# DNA-binding protein HU 1 and a three-helix minibinder: a residue-by-residue case study

The target is DNA-binding protein HU 1 from Chloroflexota; the sequence used may be one domain of it.

Target sequence: MANTLTKTDLIAKVAKDVEIKKDDASAIVGAVLDAIVEALKAGEKVTLTGFGTFEVRKTAARVGTNPRTKEKIQIPAGKRVSFSVGTQLREAVSGKGK

Starting binder sequence: SYYRIMAAFKKKKAELEKKFKEWEAFIMKNPDNIKEIKRQLRDFRNELNDVYDEFQEKLDDEGLDQEEFKNQANELHDMAHYMLINIRILEAQ

Backbone model:
């Protein structure tokens, strides 16, 4: 069982650490998340140096089978979101890698 | 060494590929058991994340190239994405 920090918990921590109102921290955190979403929708990578990289990866068109009807279906090319952990974040959590 | 790490990763990758094939067979026989189909995707993603983190860390710790590892791991992530697409198809019915 793991404790989970929610978005609300993170906002409260930011507000405390930066010494700003919770409402202001909420707006800033929300704006950061929205900016990431909008960049990815535009096909851009979001590289947060020391933290990681968000990117959209293309997926190939393929033929699938509808499991209920057993009919062949065309699954068009599409997109998926990927996040790659940066070395600094990995090392901060696990200690020095080398 | 690089080749030992990649060989071990590819063995884990093959195990996950086998689970993906078993999942494909499962949904064809049990298309109405959406709860179990979703649980199997969650388990597949969790195992994939564990494998990815383990081997990325091993390559990172030795300062080794990660490009081929990421390419190979991307095939597994594509499988997880395909599993999600099938679930969306089943839920739309």
């Amino acid at each position: 069982m793991a404790n989970t920090l929610t978005k609300t918990d993170l906002i409260a921590k930011v507000a405390k650490d930066v010494e700003i109102k919770k409402d202001d921290a909420s707006a800033i955190v929300g704006a950061v998340l929205d900016a990431i979403v909008e960049a990815l929708k535009a096909g851009e990578k979001v590289t947060l140096t020391g933290f990681g990289t968000f990117e959209v990866r293309k997926t190939a068109a393929r033929v699938g089978t509808n499991p209920r009807t057993k009919e062949k279906i065309q699954i068009p090319a599409g997109k998926r979101v990927s996040f790659s952990v940066g070395t600094q974040l990995r090392e901060a959590v696990s200690g020095k890698g080398k | 060494s690089y080749y030992r790490i990649m060989a071990a990763f590819k063995k884990k990758k093959a195990e996950l590929e086998k689970k993906f094939k078993e999942w494909e067979a499962f949904i064809m026989k049990n298309p109405d058991n959406i709860k179990e189909i979703k649980r199997q995707l969650r388990d597949f993603r969790n195992e994939l994340n564990d494998v990815y983190d383990e081997f990325q860390e091993k390559l990172d710790d030795e300062g080794l190239d990660q490009e081929e590892f990421k390419n190979q791991a991307n095939e597994l992530h594509d499988m997880a994405h395909y599993m999600l697409i099938n679930i969306r198809i089943l839920e739309a019915q």

All structures here are computed, and so is every effect on binding, judged from how a structure prediction model rates the interface; nothing has been measured.

## Helices 1 to 3 along the target's strands

The first variant carries E15I + Y52F. Predicted affinity is essentially unchanged, so the parent sequence stays as it was. Binder residue 15, in helix 1, has no lasting contact with the target as either Glu or Ile. Tyr52, in helix 2, only grazes the target's Ser84, and Phe52 loses even that. With so little contact at either position beforehand, there was probably little to lose.

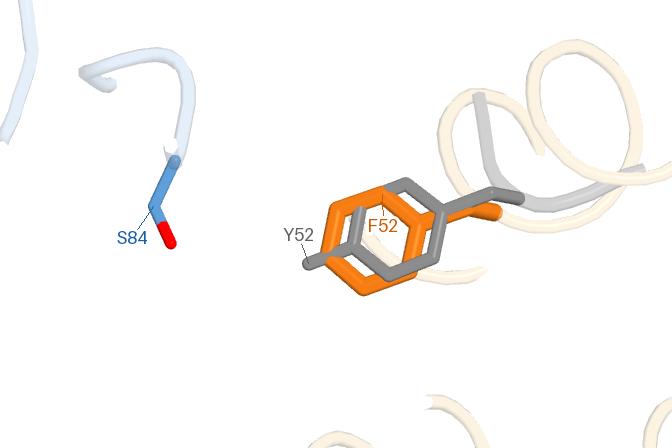
Y52F beside the target's Ser84, with the old side chain in gray, the new one in orange and the target residue in blue. These views use one predicted model apiece and draw its polar contacts as dashes; only those that persist from model to model count as bonds in the text.

N46K + N86I changes one residue in helix 2 and one in helix 3. Predicted affinity rises plainly, and both edits are carried into the parent sequence. Residue 46 makes no lasting contact before or after. At 86, Asn merely brushes the target's Thr65 and Pro67, whereas Ile rests firmly against Pro67. An apolar side chain plausibly suits proline better than a polar amide does, though the two edits were not tested apart.

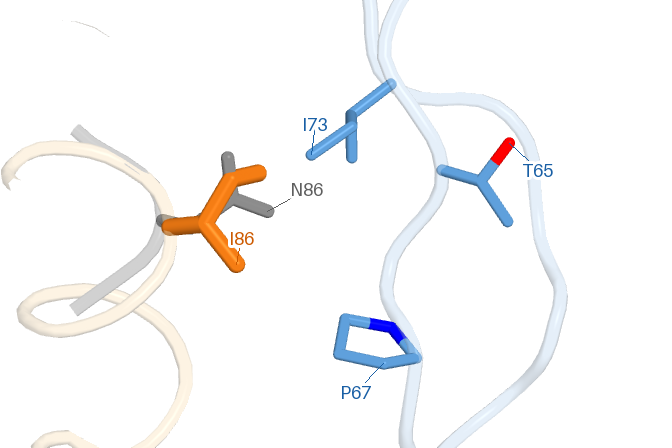
N86I near the target's Thr65, Pro67 and Ile73.

F20Y alters a helix 1 position. Predicted affinity holds level, and Phe20 is kept. Phe20 has no lasting contact with the target, while Tyr20 forms a hydrogen bond to the target's Arg62. Elsewhere, binder Tyr82 gives up its contact with the target's Gly64. The new polar contact may simply be offset by that loss.

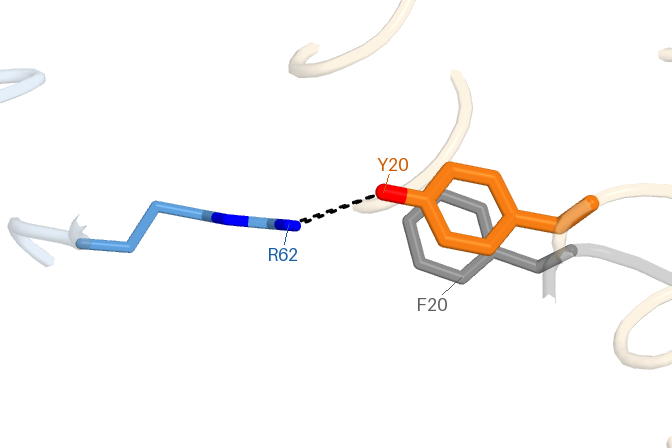
F20Y near the target's Arg62.

## Helices 2 and 3 facing Ser84, Arg57 and Arg80

In Q56H + N71D, the first edit lies in helix 2 and the second in helix 3. This variant has plainly higher predicted affinity and becomes the parent sequence. Gln56 only skims the target's Val85; His56 sits against Ser84 instead. Asn71 touches nothing lasting, but Asp71 forms a salt bridge with the target's Arg57. Around them, binder Tyr52 gains a hydrogen bond to Ser84 and binder Glu67 a salt bridge with the target's Lys45, while binder Asp78 loses its salt bridge with Arg80. The opposite charges at 71 and Arg57 offer a likely reason for the gain, but the pair leaves each edit's share open.

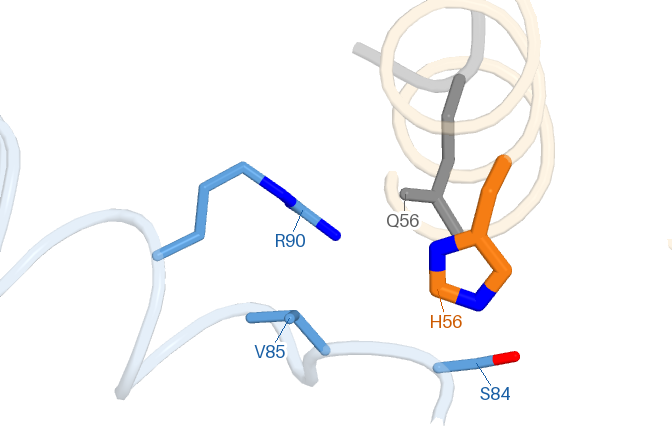
Q56H near the target's Ser84, Val85 and Arg90.

H77Y is a single edit in helix 3. It leaves predicted affinity about where it was, and His77 remains. His77 both lies against the target's Arg80 and hydrogen-bonds to it; Tyr77 keeps the first contact and loses the second. Both side chains are aromatic, so the contact they share with Arg80 may be what counts most here.

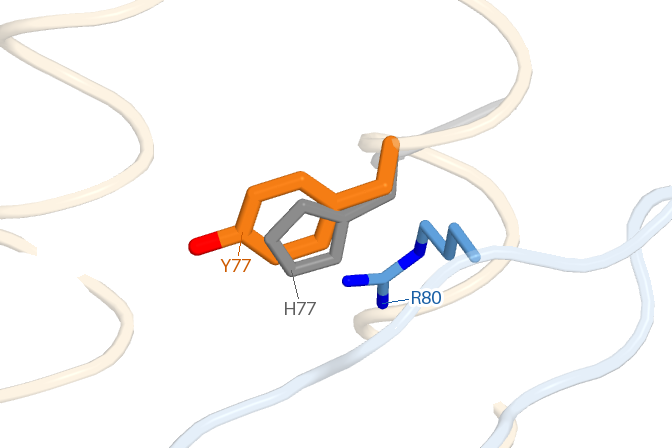
H77Y against the target's Arg80.

## The loop between helices 1 and 2

P31G + D32G replaces two neighbouring loop residues. Predicted affinity falls sharply, and the parent sequence keeps Pro31 and Asp32. Before the edits, Pro31 rests on the target's Pro67 and Arg68, and Asp32 forms a salt bridge with Arg68. The two glycines only skim these residues. Contacts farther away disappear too, including His56 with Ser84 and the salt bridge between binder Glu67 and the target's Lys45. Glycine has neither a side chain to fill the space nor a charge to pair with Arg68, which likely accounts for much of the fall, although the share of each position is unknown.

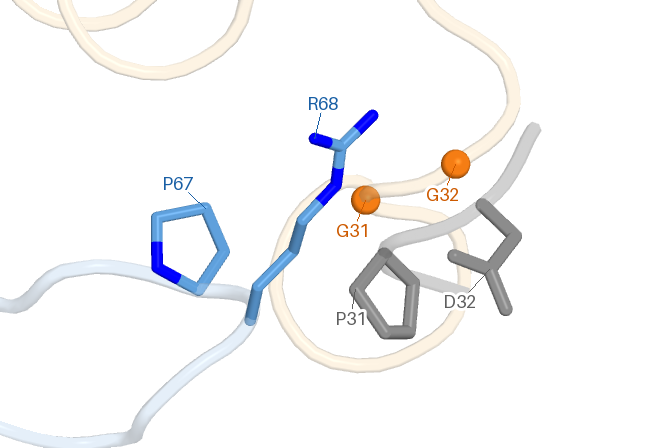
P31G and D32G near the target's Pro67 and Arg68.

## Acidic positions near Arg90, Arg57 and Arg80

D60R reverses the charge of a helix 2 residue. The result is a plain drop in predicted affinity, and Asp60 stays. Asp60 makes a hydrogen bond to the target's Thr87; Arg60 hardly reaches that residue. Binder Glu57 picks up a salt bridge with the target's Arg90, yet this does not rescue the prediction. A positive side chain placed close to Arg90 is probably unwelcome, since like charges repel.

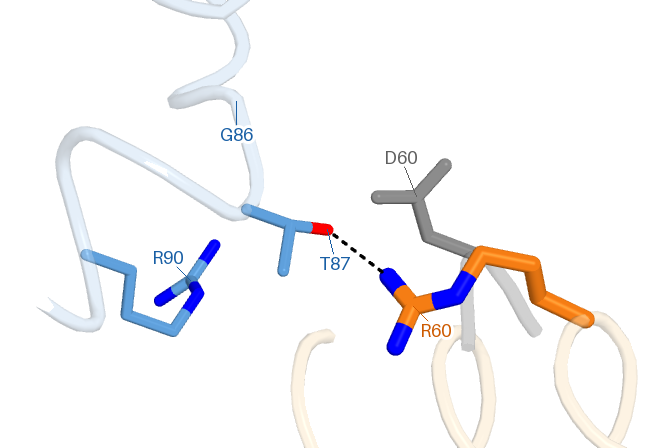
D60R near the target's Gly86, Thr87 and Arg90.

N74D introduces a negative charge in helix 3. Predicted affinity rises plainly, and Asp74 joins the parent sequence. Asn74 hydrogen-bonds to Arg80 and to the backbone of Lys58, both on the target. Asp74 exchanges these for salt bridges with Arg57 and Arg80, and also lies against Arg57. Binder Glu57 gains a salt bridge with Arg90, and binder Asp61 a hydrogen bond to Thr87. Because this edit was made alone, the gain can be assigned to it; a charge that complements two arginines is the likely reason.

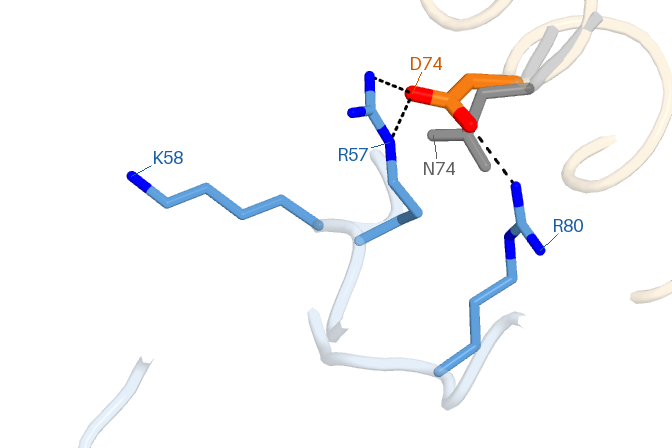
N74D near the target's Arg57, Lys58 and Arg80.

## Apolar and aromatic positions around Pro67 and Arg62

M28L exchanges one apolar side chain for another near the end of helix 1. Predicted affinity barely moves, and Met28 is retained. Met28 lies against Thr65, Pro67 and Lys70 of the target, while Leu28 keeps only Pro67. Both side chains are apolar, so the contact with Pro67 may be enough to hold the prediction steady.

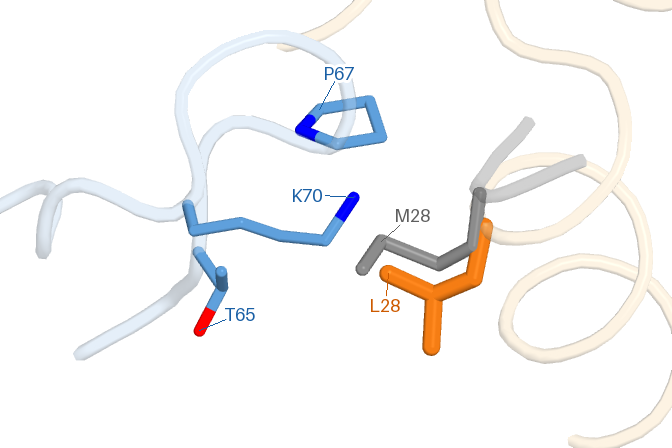
M28L near the target's Thr65, Pro67 and Lys70.

H56N returns to helix 2, where His56 is now part of the parent sequence. Predicted affinity is again much the same, and His56 stays. His56 rests on the target's Ser84; Asn56 instead forms a hydrogen bond to the backbone of Val85. One modest contact seems to stand in for the other.

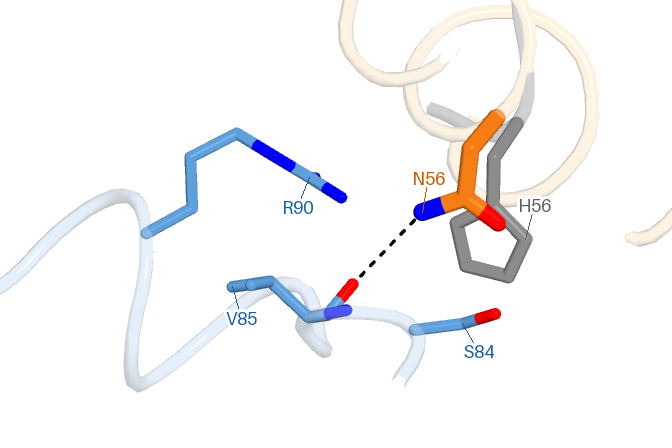
H56N near the target's Ser84, Val85 and Arg90.

F20I + I34L reshapes two hydrophobic residues, one in helix 1 and the other in helix 2. Predicted affinity falls, so Phe20 and Ile34 remain. Phe20 only brushes the target's Arg62 and Ile34 only brushes Arg68; their replacements have no lasting contact. Binder Tyr82 also loses its hydrogen bond to the backbone of the target's Thr65. Such slight direct contacts do not fully explain the drop, and the pair does not show which edit causes it.

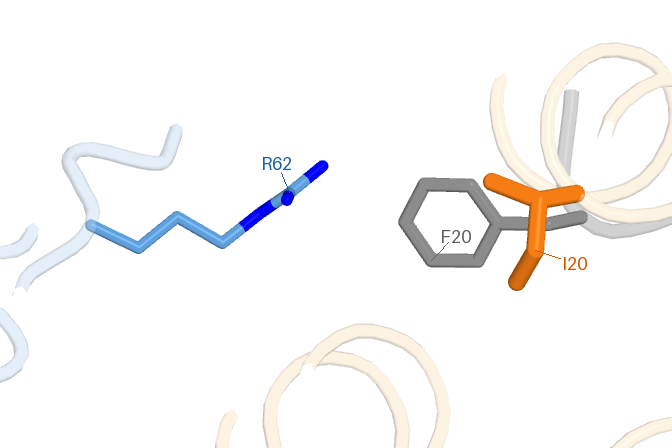
F20I near the target's Arg62.

K70L + Y82L places leucine at two helix 3 positions. This lowers predicted affinity, and the parent sequence is unchanged. Binder Lys70 forms a salt bridge with the target's Glu55, despite having the target's Lys45 nearby; Leu70 turns to Arg57 instead. Tyr82 lies against Arg62, Gly64 and Ile75 and hydrogen-bonds to the backbone of Thr65. Leu82 keeps the three side-on contacts but not the hydrogen bond. Leucine can supply neither the charge nor the hydroxyl, a plausible reason for the loss, with the two contributions unresolved.

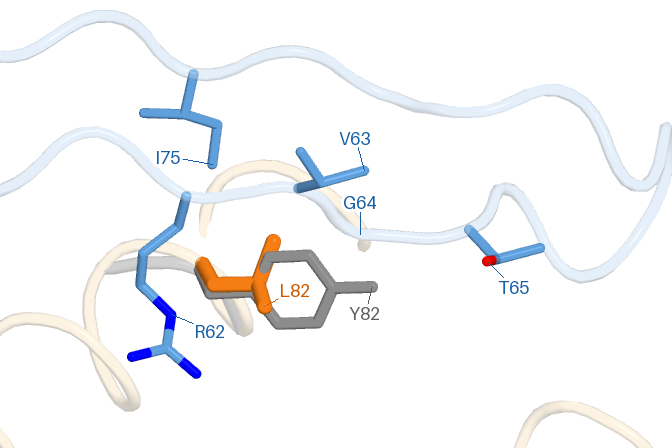
Y82L near the target's Arg62, Val63, Gly64, Thr65 and Ile75.

## Helices 2 and 3 from Ser84 to Arg68

Y52W enlarges an aromatic residue in helix 2. Predicted affinity stays about level, and Tyr52 is kept. By this stage Tyr52 hydrogen-bonds to the target's Ser84; Trp52 gives that up and only grazes Ser82 and Ser84. This hydrogen bond therefore appears to add little to the prediction.

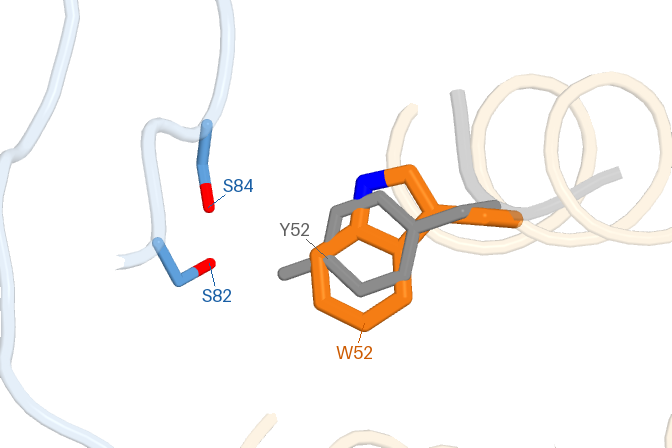
Y52W near the target's Ser82 and Ser84.

E67R + L90Y combines a charge reversal with a larger aromatic side chain, both in helix 3. Predicted affinity falls steeply, leaving Glu67 and Leu90 in place. Glu67 has salt bridges with the target's Lys45 and Arg57, though Glu55 is an unfavourable like-charged neighbour. Arg67 has no lasting target contact. Tyr90 still lies against Pro67 and Arg68, but the hydrogen bond from residue 90's backbone to Arg68 is gone. Placing a positive charge among basic residues is a likely cost, yet the edits cannot be separated.

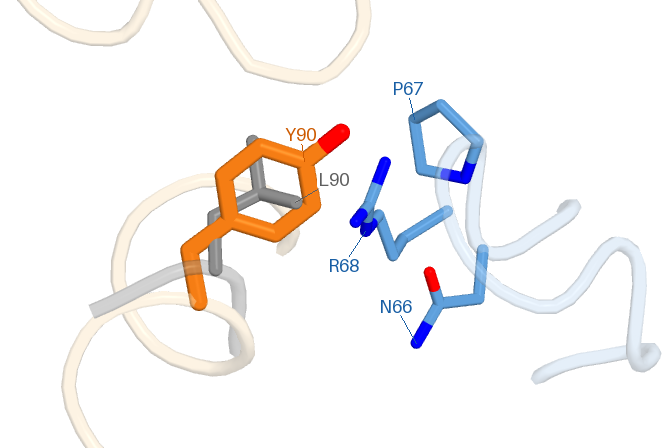
L90Y near the target's Asn66, Pro67 and Arg68.

I34A + K70P trims a helix 2 side chain and puts proline into helix 3. The fall in predicted affinity is large, and neither edit is kept. Ile34 merely brushes Arg68, and Ala34 loses that touch. Lys70 gives up its salt bridge with the target's Glu55, while Pro70 lies against Arg57. Binder Glu67 also loses its salt bridge with Lys45. Proline commonly disrupts helices, which may explain losses beyond position 70, but the shortened residue 34 could contribute as well.

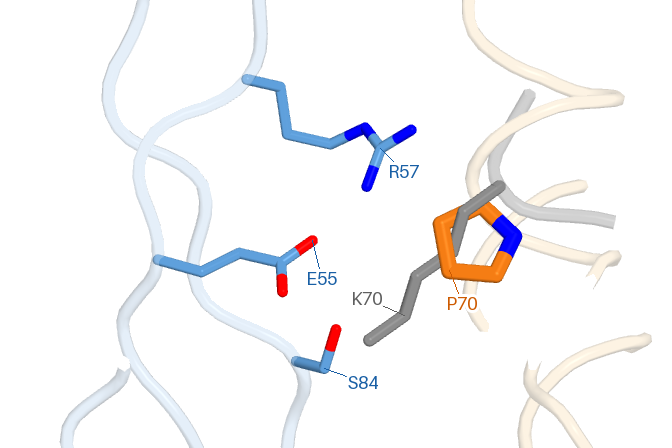
K70P near the target's Glu55, Arg57 and Ser84.

E57F + H81Q affects helix 2 and helix 3. There is no clear change in predicted affinity, and Glu57 and His81 stay. Glu57 lies against the target's Arg90 and forms a salt bridge with it; Phe57 keeps contact with Arg90 and adds Val85. His81 grazes Ile75, whereas Gln81 grazes Thr59. The added apolar contact may offset the lost charge pairing at 57.

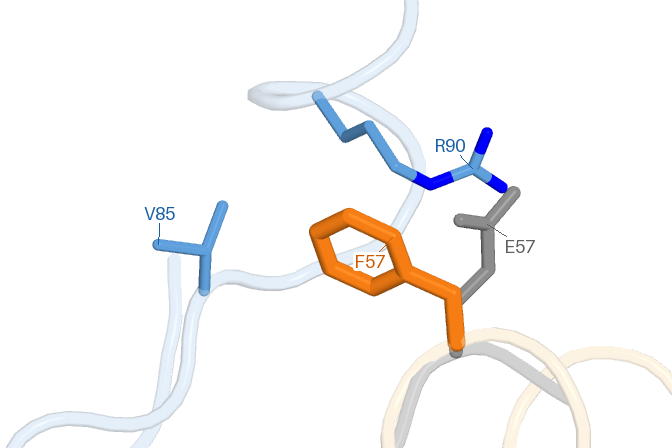
E57F near the target's Val85 and Arg90.

E67Q + L90M makes two milder substitutions in helix 3. Predicted affinity falls, and the parent sequence stands. Gln67 loses the salt bridges with Lys45 and Arg57 and only skims the latter. Met90 keeps Leu90's contacts with Pro67 and Arg68, including the backbone hydrogen bond to Arg68. The missing charge at 67 is therefore the more visible difference, though not a proven cause.

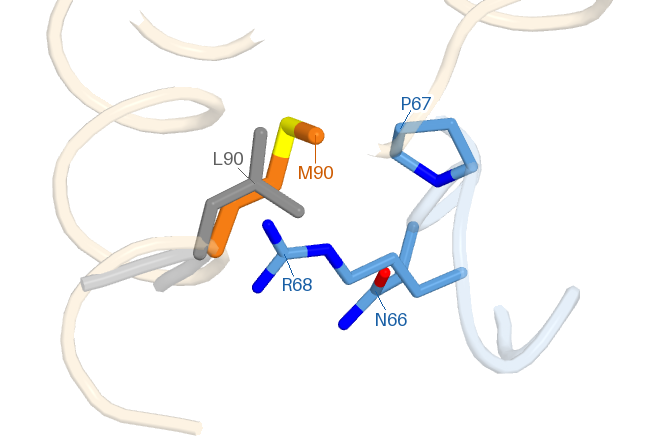
L90M near the target's Asn66, Pro67 and Arg68.

The overall best design is thus the parent sequence that took in N46K, N86I, Q56H, N71D and N74D. Its predicted affinity is far above that of the starting binder.

Final binder sequence: SYYRIMAAFKKKKAELEKKFKEWEAFIMKNPDNIKEIKRQLRDFRKELNDVYDEFHEKLDDEGLDQEEFKDQADELHDMAHYMLIIIRILEAQ

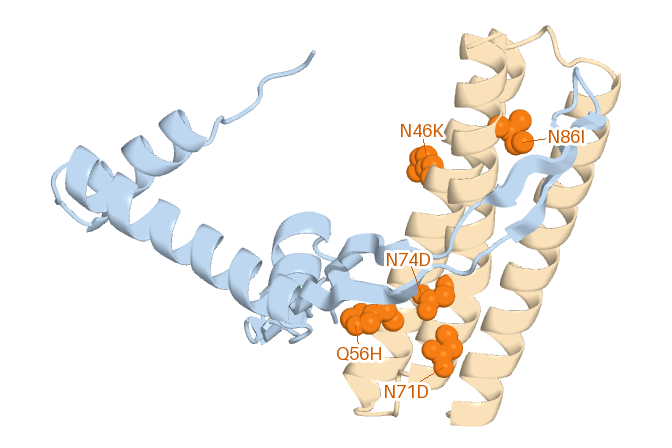
The whole final complex, with the target in pale blue, the binder in pale orange and the side chains that differ from the start as orange spheres.

## What this target wants from a binder

The predictions favor acidic side chains in front of the target's basic residues. Asp74, facing Arg57 and Arg80, has the clearest support because it was tested alone. Asp71 and Glu67 fit the same pattern, but their evidence comes from paired edits. Asp60 is best not replaced by Arg. Position 57 is more forgiving: Phe, tested together with H81Q, does about as well as Glu.

Binder Lys70 is the useful exception, a basic residue that pairs with the target's Glu55. Both variants that replaced it did worse, though each carried a second edit. Proline there is a particular risk within a helix.

Around Pro67 and Arg68, the predictions favor a filled, mostly apolar surface: Met or Leu at 28, Pro at 31, Ile at 86 and Leu at 90, with Asp32 supplying a charge for Arg68. Glycine at both 31 and 32 is to be avoided. The support for Ile86 and Leu90 again comes from combined edits. Ile27, Ile85 and Ile89 also make apolar contacts, with Pro67, Ile75 and Ile73 respectively, but were never varied.

Tyr82 offers both an aromatic surface and a hydrogen bond, and is worth keeping, although its only replacement was tested alongside K70L. Elsewhere there is more freedom: Phe or Tyr at 20, Tyr, Phe or Trp at 52, His or Asn at 56, and His or Tyr at 77 are predicted to perform similarly. Changes at 20 and 34 still call for care, since F20I + I34L lowers predicted affinity for reasons the contacts do not fully show.